The surface that this nanobody covers is made up of a β-strand, the loops near it and one side of a helix. It belongs to an E3 ubiquitin-protein ligase from the fish group Clupeocephala, and the sequence used may be a single domain of that protein. Every structure and effect described here comes from computation, not measurement.

Target sequence: MGSEQSKEKMYCTRYLNGNGPPSLADQAENGTSGHQINSKIVNGNQPDDGQMSITHLTRNVEGYPDCDTIQINFEFDDGIQTDKHPNPGQKYYGLKTVAFVPLNHQGTKVYRLLEIAFNHKLLFTVATTSTGEERVTFADIPLKTKESGGHDSFSYPDPNYLKTVKKILKSKGIE

Starting nanobody: EVQLVESGGGVVQPGGSLRLSCVASRITIGSYTMAWYRQTPGNQRDWLATILPNGATYYADSVKGRFTVSRDNAKNTVYLQMNSLRPEDTALYYCRDQKNSYWGQGTLVTVSS

Computed backbone of the complex, before any changes:
């Protein structure tokens, strides 16, 4: 009752809307999950007005010299916080940012999973920055926002990033 | 050497359609990611559409719903079907082979009344 209490799953991707692999509920007919509701994905609090698009770059990210790159573009306008956010009724500033994946077999799979996460409001959130601004910020799914440099969690090269982010997405029900 | 030859450009009125072709030699296009770009004078090339070996396609937002990329492996040709053309679509159009990083010579599309 509570877990399926009216929470809506927000699938925006036509690719995975209702056409994915058998649900855990289907498989649980052989297992122990009982008659739990079927909601595998819990939506986050990313603002609803965000836009996601891509650009095919003719350059590579460090660590993937044999392929081009998908640049994923994110855009959020300024808005007003809702009850899902820290300070309901207060203004927040938007964000325009990018992330990168290599244009190869695994990178395109990660892109599709990130699109599902975006549609479930899981890639971004609203938070107070160190300067006191209320703003759209990154949530807990890691994104690579730098094509090179290698010195932090936002940069390539990172030979384990694609595998790691897929595992994180899977833990949120995105596969 | 790998050669990519674009064709099918021309002058068309707003709202019109054109189909561009990119014929490849010395590569099998079905084995490579192929993409279309366009360029206006003084600007960088803008990505338009991409087709992967498995047939998946991706589009820039500016052309999504109006342009369609496709491939005919028997003719070793990639196509860009352009519908509902607008004056801002006026540009040189290039195809590109991701693996070899080759560009064609371009074909000019002019959209004007």
């Amino acid at each position: 009752m509570g877990s399926e209490q009216s929470k809506e799953k927000m699938y925006c991707t036509r690719y995975l809307n209702g056409n994915g692999p058998p649900s855990l509920a289907d498989q649980a007919e052989n297992g122990t999950s009982g008659h739990q509701i079927n909601s595998k994905i819990v939506n986050g609090n990313q603002p609803d007005d965000g836009q996601m698009s891509i650009t095919h770059l003719t350059r590579n990210v460090e660590g993937y010299p044999d392929c081009d790159t998908i640049q994923i573009n994110f855009e959020f306008d300024d808005g007003i916080q809702t009850d899902k956010h820290p300070n309901p009724g207060q203004k927040y500033y938007g964000l325009k940012t990018v992330a990168f994946v290599p244009l190869n077999h695994q990178g395109t799979k990660v892109y599709r999973l990130l699109e599902i996460a975006f549609n479930h409001k899981l890639l971004f959130t609203v938070a107070t920055t160190s300067t006191g601004e209320e703003r759209v910020t990154f949530a807990d799914i890691p994104l690579k926002t730098k094509e090179s440099g290698g010195h932090d969690s936002f940069s390539y090269p990172d030979p384990n990033y694609l595998k790691t982010v897929k595992k994180i997405l899977k833990s949120k029900g995105i596969e | 050497e790998v050669q990519l030859v674009e064709s099918g450009g021309g002058v068309v009125q707003p709202g019109g359609s054109l189909r561009l072709s990119c014929v490849a030699s010395r590569i099998t296009i079905g084995s490579y990611t192929m993409a279309w770009y366009r360029q206006t004078p003084g600007n960088q090339r803008d990505w338009l559409a991409t087709i992967l070996p498995n047939g998946a396609t991706y589009y820039a937002d500016s052309v999504k719903g109006r342009f369609t990329v496709s491939r005919d492996n028997a003719k070793n040709t990639v196509y860009l079907q352009m519908n509902s053309l607008r004056p801002e679509d006026t540009a040189l159009y290039y195809c590109r082979d991701q693996k070899n990083s080759y560009w064609g010579q371009g074909t000019l599309v002019t959209v004007s009344s």

Numbering runs sequentially along each chain, without an antibody scheme. At the outset, the binder's framework residues Tyr37, Trp47 and Trp103 lie against the target's Ile54 to His56 strand and nearby Thr58. Of the binder's complementarity-determining regions (CDRs), CDR2 reaches the helix and CDR3 meets the loop carrying target Asp68. Each round mutates the parent, meaning the best design so far, and is judged against it. Mutations always refer to the binder.

## Round 1: position 96

The mutation p.Arg96Gly removes a CDR3 side chain that rests against target Thr58 and forms a salt bridge with target Asp68. In this variant, predicted recognition of the target is far poorer than in the parent. No reliable pose emerges. Glycine can replace neither contact and also loosens the backbone, so either effect may contribute.

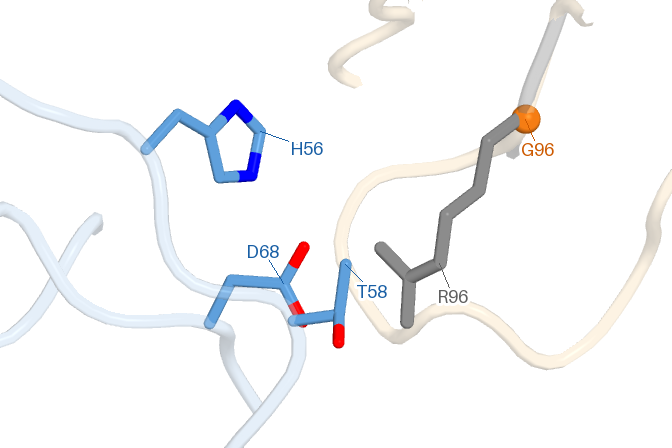
Close-up of p.Arg96Gly on the parent's pose near target His56, Thr58 and Asp68, with the old side chain gray, the new residue orange and the target's residues blue. Only one of the repeated predictions is pictured each time, with dashes for its possible hydrogen bonds; the text counts only contacts that most of the models share.

## Round 2: positions 52 and 96

In p.Leu52Glu + p.Arg96Asp, acids replace the CDR2 leucine lying against target Thr108 and the arginine paired with target Asp68. The prediction is a large regression from the parent, and the binder cannot be placed with confidence. Aspartate may repel target Asp68, and glutamate would be costly to bury against the helix, but their effects cannot be separated.

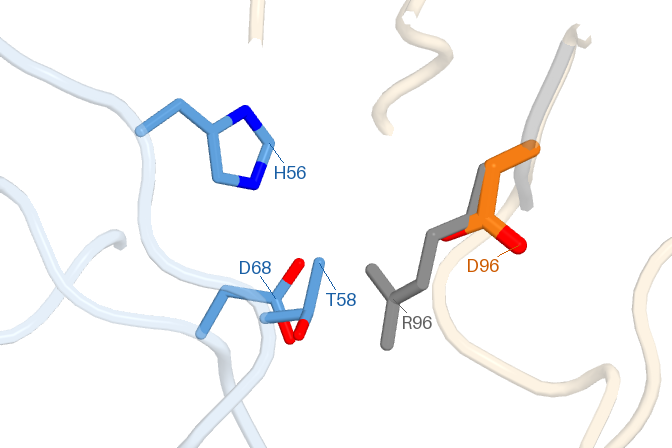
The p.Arg96Asp mutation, laid onto the parent's pose, with target His56, Thr58 and Asp68.

## Round 3: positions 52 and 58

The pair p.Leu52Ile + p.Tyr58Phe alters CDR2, where Leu52 touches target Thr108, and Tyr58 lies against target Ile54 and Tyr111 while hydrogen-bonding to Arg112. When both are introduced, predicted binding improves, and the variant becomes the parent.

Ile52 now meets target Leu103 as well as Thr108. Phe58 gives up the hydrogen bond but contacts target Ile54, Thr108, Tyr111 and Arg112. Elsewhere, binder Tyr37 and Gln98 lose their hydrogen bonds to the target backbone, and Gln98 leaves target Cys67. Closer nonpolar packing around the helix may outweigh these losses, although neither mutation can be credited alone.

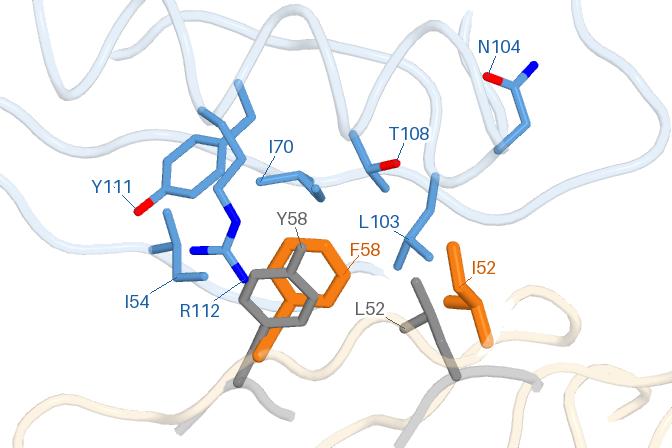
The p.Leu52Ile + p.Tyr58Phe pair among target Ile54, Leu103, Thr108, Tyr111 and Arg112.

## Round 4: position 33

The mutation p.Thr33Asn changes a CDR1 residue that only grazes target His56 and Leu103. Modelled recognition is much poorer than in the parent, with no dependable pose. Such light contacts do not explain so large a loss. The β-branched threonine may instead help to shape the binder's own surface.

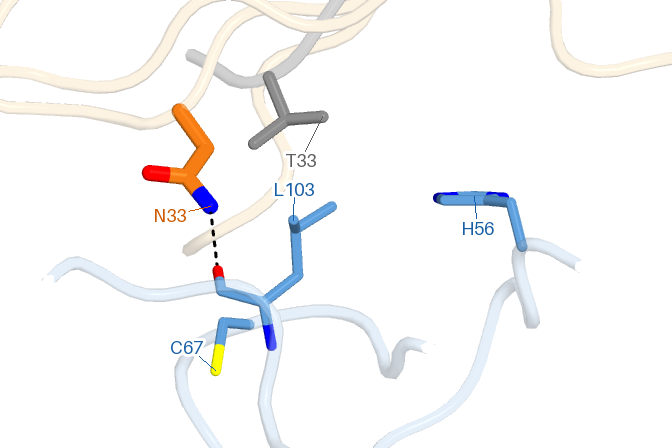
The p.Thr33Asn mutation near target His56, Cys67 and Leu103.

## Round 5: positions 58 and 96

In p.Phe58Ala + p.Arg96Lys, the binder loses the ring set against target Ile54 and the helix, along with the arginine contacting target Thr58 and Asp68. The computed result is a severe regression, and no credible complex forms in the model. Alanine probably leaves a gap, while lysine keeps the charge but lacks arginine's flat guanidinium group. Either change could be responsible.

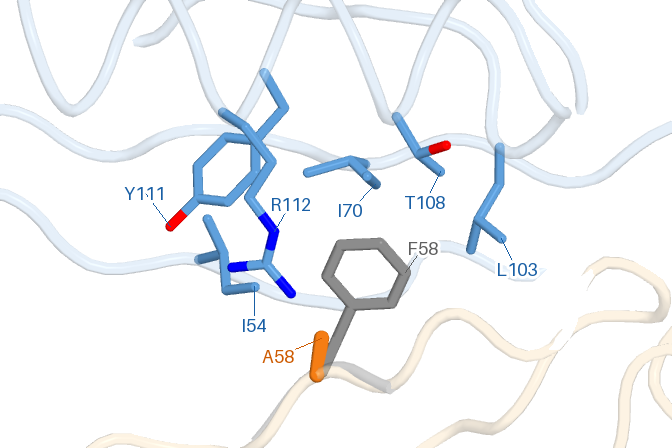
The p.Phe58Ala mutation on the parent's pose, with target Ile54, Thr108, Tyr111 and Arg112.

## Round 6: positions 54 and 96

The pair p.Asn54Arg + p.Arg96Leu replaces a CDR2 asparagine hydrogen-bonded to target His105 and the arginine that bridges to target Asp68. With both introduced, predicted binding is greatly weakened. Arg54 keeps the hydrogen bond and also leans on His105, whereas Leu96 loses the salt bridge and hardly reaches target Thr58. This points toward the shorter, nonpolar leucine as the cause, though it is not tested alone.

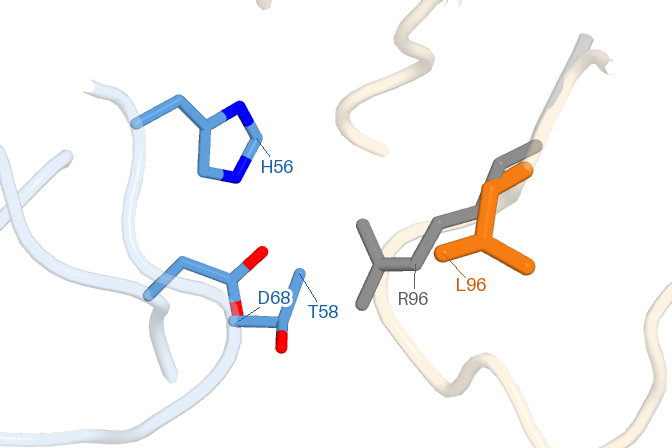
The p.Arg96Leu mutation beside target His56, Thr58 and Asp68.

## Round 7: position 96

The mutation p.Arg96Tyr puts a neutral aromatic residue in place of the arginine that contacts target Thr58 and Asp68. In this variant, predicted recognition is improved over the parent, and the tyrosine is carried forward with Ile52 and Phe58.

Tyr96 lies against target His56, Thr58 and Asp68 and hydrogen-bonds to Asp68. Binder Tyr37 regains its bond to the backbone of target His56, and binder Trp103 settles against target Thr58. A positive charge is therefore dispensable. Arginine and tyrosine share a long reach, a flat surface and a hydrogen-bond donor at the tip, a combination missing from glycine, aspartate, lysine and leucine that may be what this site rewards.

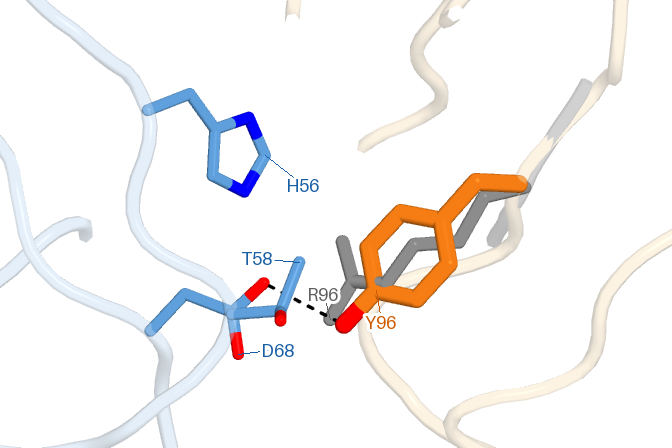
The p.Arg96Tyr mutation with target His56, Thr58 and Asp68, the old binder laid onto the new pose.

## Round 8: position 59

The mutation p.Tyr59Asn shrinks a CDR2 residue that just brushes target Ile54. The prediction shows essentially no change from the parent, which is retained. Asn59 makes the same faint contact, suggesting that the ring contributes little to the interface.

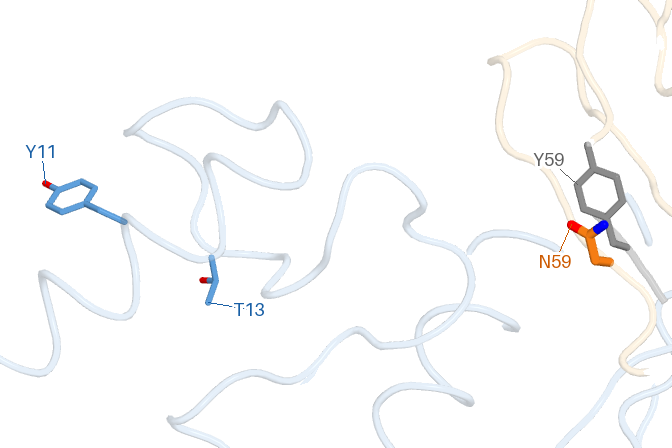
The p.Tyr59Asn mutation with target Tyr11 and Thr13.

## Round 9: position 57

The mutation p.Thr57Tyr enlarges a CDR2 residue that has no consistent contact with the target. When it is introduced, expected binding is left about the same, and the parent stands. The pose shifts, and the backbone of Tyr57 hydrogen-bonds to target Arg112. That bond does not use the new ring, which apparently finds nothing useful to touch.

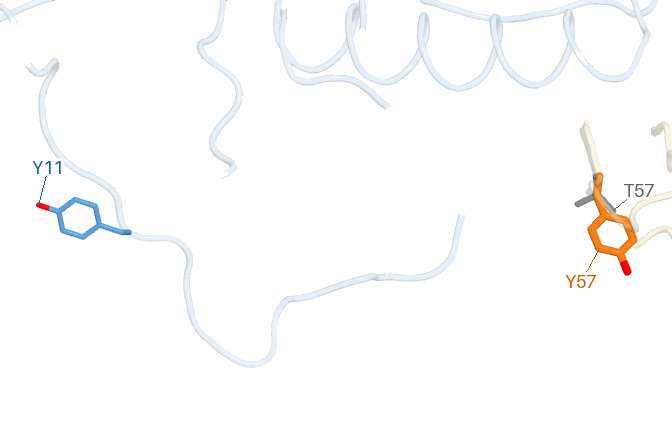
The p.Thr57Tyr mutation with target Tyr11.

## Round 10: position 50

The mutation p.Thr50Ser takes a methyl group from the CDR2 residue that hydrogen-bonds to target His56. Predicted recognition is about equal to that of the parent, so threonine stays. Ser50 preserves the bond in a shifted pose, and binder Gln98 gains one to the backbone of target Asp66. The shared hydroxyl seems to matter more than the methyl.

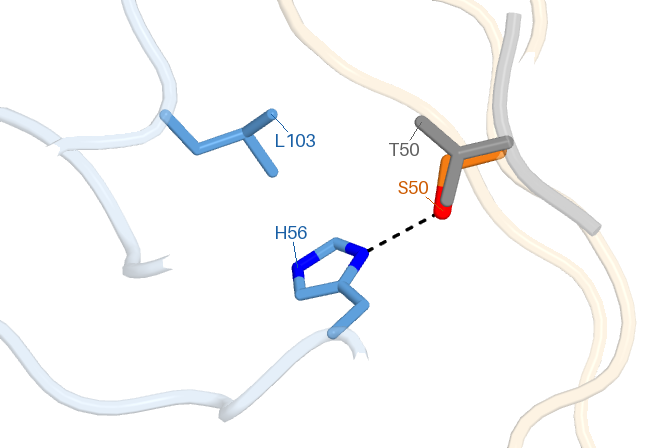
The p.Thr50Ser mutation beside target His56 and Leu103.

## Round 11: position 59

The mutation p.Tyr59Glu places a negative charge where tyrosine skims target Ile54. The computed outcome is no real change, and the mutation is not kept. The pose moves and Glu59 makes no lasting target contact, so its charge can probably remain in solvent at little cost.

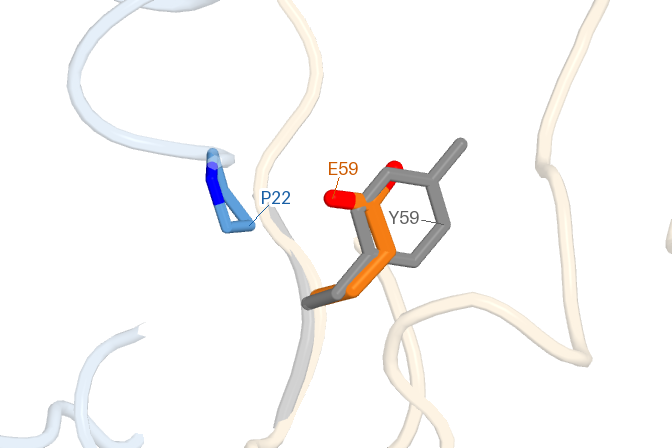
The p.Tyr59Glu mutation with target Pro22, the old binder laid onto the new pose.

## Round 12: position 52

The mutation p.Ile52Phe enlarges the side chain that, in the current parent, sits against target Thr108. Once it is introduced, predicted binding is sharply weakened and no trustworthy pose remains. Leucine and isoleucine are both accommodated here, so the space beside the helix may suit an aliphatic group but be too tight for a rigid ring.

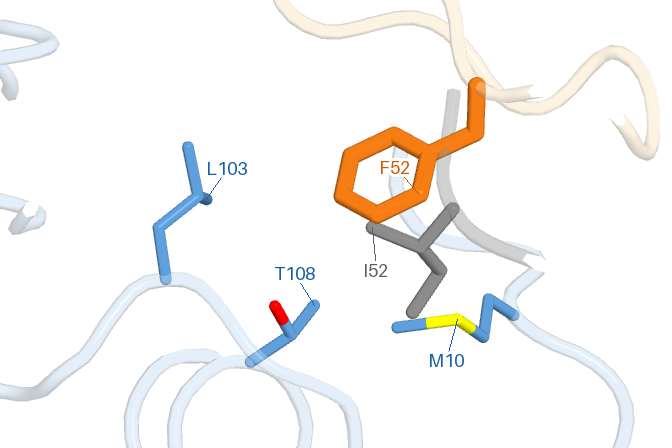
The p.Ile52Phe mutation near target Met10, Leu103 and Thr108.

## Round 13: position 98

The mutation p.Gln98Tyr replaces a CDR3 glutamine that, in this parent, again touches target Cys67, Asp68 and Leu103 and hydrogen-bonds to the Asp68 backbone. Modelled recognition is far poorer than in the parent, and the binder's position becomes uncertain. Tyrosine can form hydrogen bonds, but its bulky ring probably cannot put a polar group where the slender, flexible glutamine does.

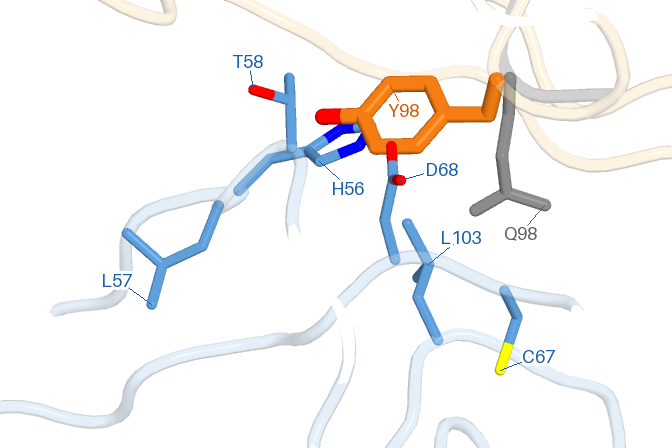
The p.Gln98Tyr mutation on the parent's pose, with target His56, Cys67, Asp68 and Leu103.

## Round 14: position 59

The mutation p.Tyr59Phe removes the hydroxyl from the residue lightly touching target Ile54. The prediction is level with the parent, which remains in place. Phe59 keeps the marginal contact. Since asparagine, glutamate and phenylalanine all perform much like tyrosine, this side chain appears to lie outside the working interface.

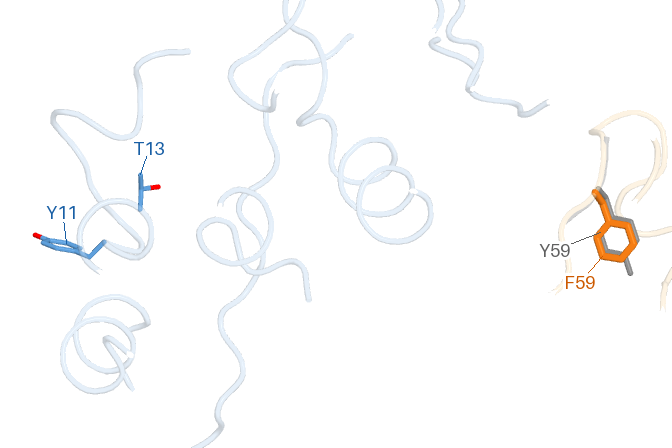
The p.Tyr59Phe mutation with target Tyr11 and Thr13.

## Round 15: position 98

The mutation p.Gln98Leu substitutes a nonpolar group for the amide that bonds to the backbone of target Asp68, beside Cys67 and Leu103. When it enters the parent, expected binding falls steeply, without a convincing pose. Leucine is close to glutamine in size, so excess bulk cannot be the whole explanation at this position. The amide's reach and polarity probably matter too.

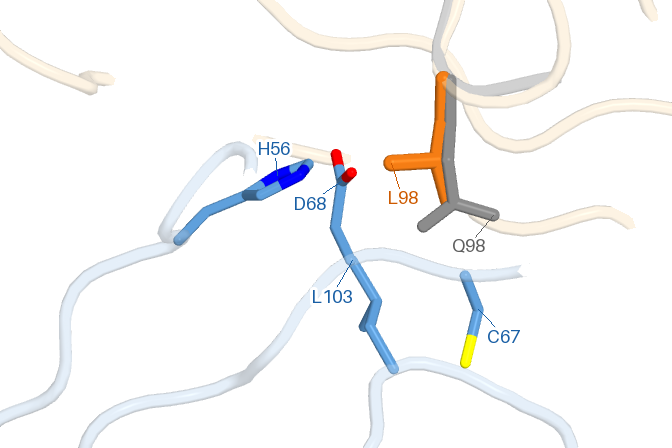
The p.Gln98Leu mutation on the parent's pose, with target His56, Cys67, Asp68 and Leu103.

## Round 16: position 56

The mutation p.Ala56Pro alters a CDR2 residue with no persistent target contact. In this variant, predicted recognition is much poorer than in the parent. Pro56 barely reaches target Arg112, but the pose shifts, parting binder Tyr96 from its packing against target Asp68 and binder Trp103 from target Thr58. Proline restricts the backbone and may reshape CDR2 enough to disturb these distant contacts.

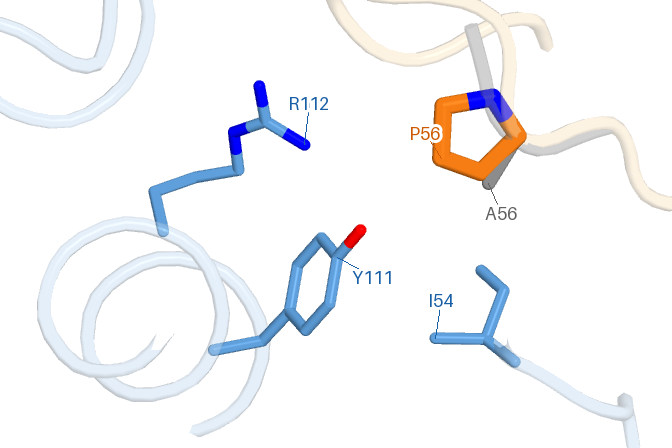
The p.Ala56Pro mutation with target Ile54, Tyr111 and Arg112, the old binder laid onto the new pose.

## Round 17: positions 50 and 98

The pair p.Thr50Ile + p.Gln98Ile replaces the residues that hydrogen-bond to target His56 and to the backbone of target Asp68, respectively. The computed result is a major regression from the parent, with no well-defined pose. Isoleucine's side chain can make neither bond. The loss fits the other mutations of Gln98, so the effect of Ile50 itself remains unknown.

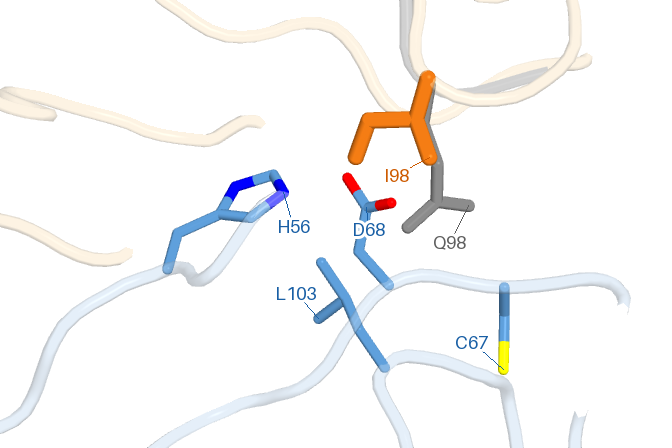
The p.Gln98Ile mutation on the parent's pose, with target His56, Cys67, Asp68 and Leu103.

## What the target favors

The best design is the round 7 variant, p.Leu52Ile + p.Tyr58Phe + p.Arg96Tyr. It is predicted to bind far better than the starting nanobody, although its modelled interface carries only moderate confidence.

Final nanobody: EVQLVESGGGVVQPGGSLRLSCVASRITIGSYTMAWYRQTPGNQRDWLATIIPNGATFYADSVKGRFTVSRDNAKNTVYLQMNSLRPEDTALYYCYDQKNSYWGQGTLVTVSS

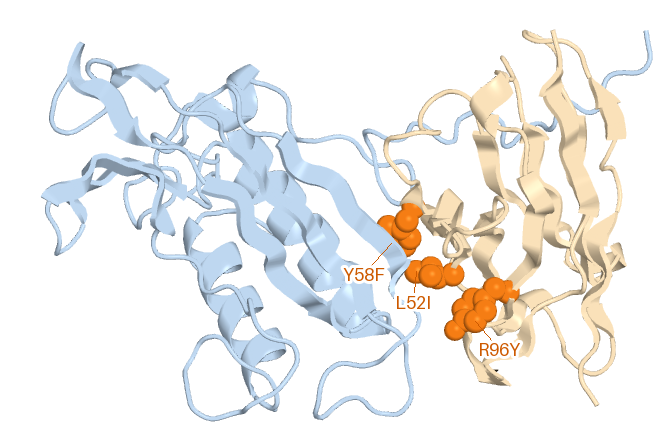
The whole final complex, with the target pale blue, the binder pale orange and side chains that differ from the start as orange spheres.

Along the target's strand and adjoining loop, the modelled interface uses the binder's aromatic Tyr37, Trp47 and Trp103, with Asp61 touching target Ser53, though none of these is varied. A small hydroxyl-bearing residue at binder position 50, threonine or serine, suits target His56. Toward the helix, the predictions favor a compact aliphatic side chain at position 52 against target Thr108, together with phenylalanine at 58 against target Ile54, Thr108 and Tyr111. At target Asp68, they favor a long, flat hydrogen-bond donor at position 96, with tyrosine ahead of arginine, and glutamine at 98 to reach the backbone.

Binder position 59 tolerates varied chemistry and 57 accepts tyrosine, both without predicted gain. The predictions argue against glycine at 96, phenylalanine at 52, tyrosine or leucine at 98, asparagine at 33 and proline at 56. Less certainly, because they appear only in pairs, they also disfavor glutamate at 52, alanine at 58, aspartate, lysine or leucine at 96, and isoleucine at 98.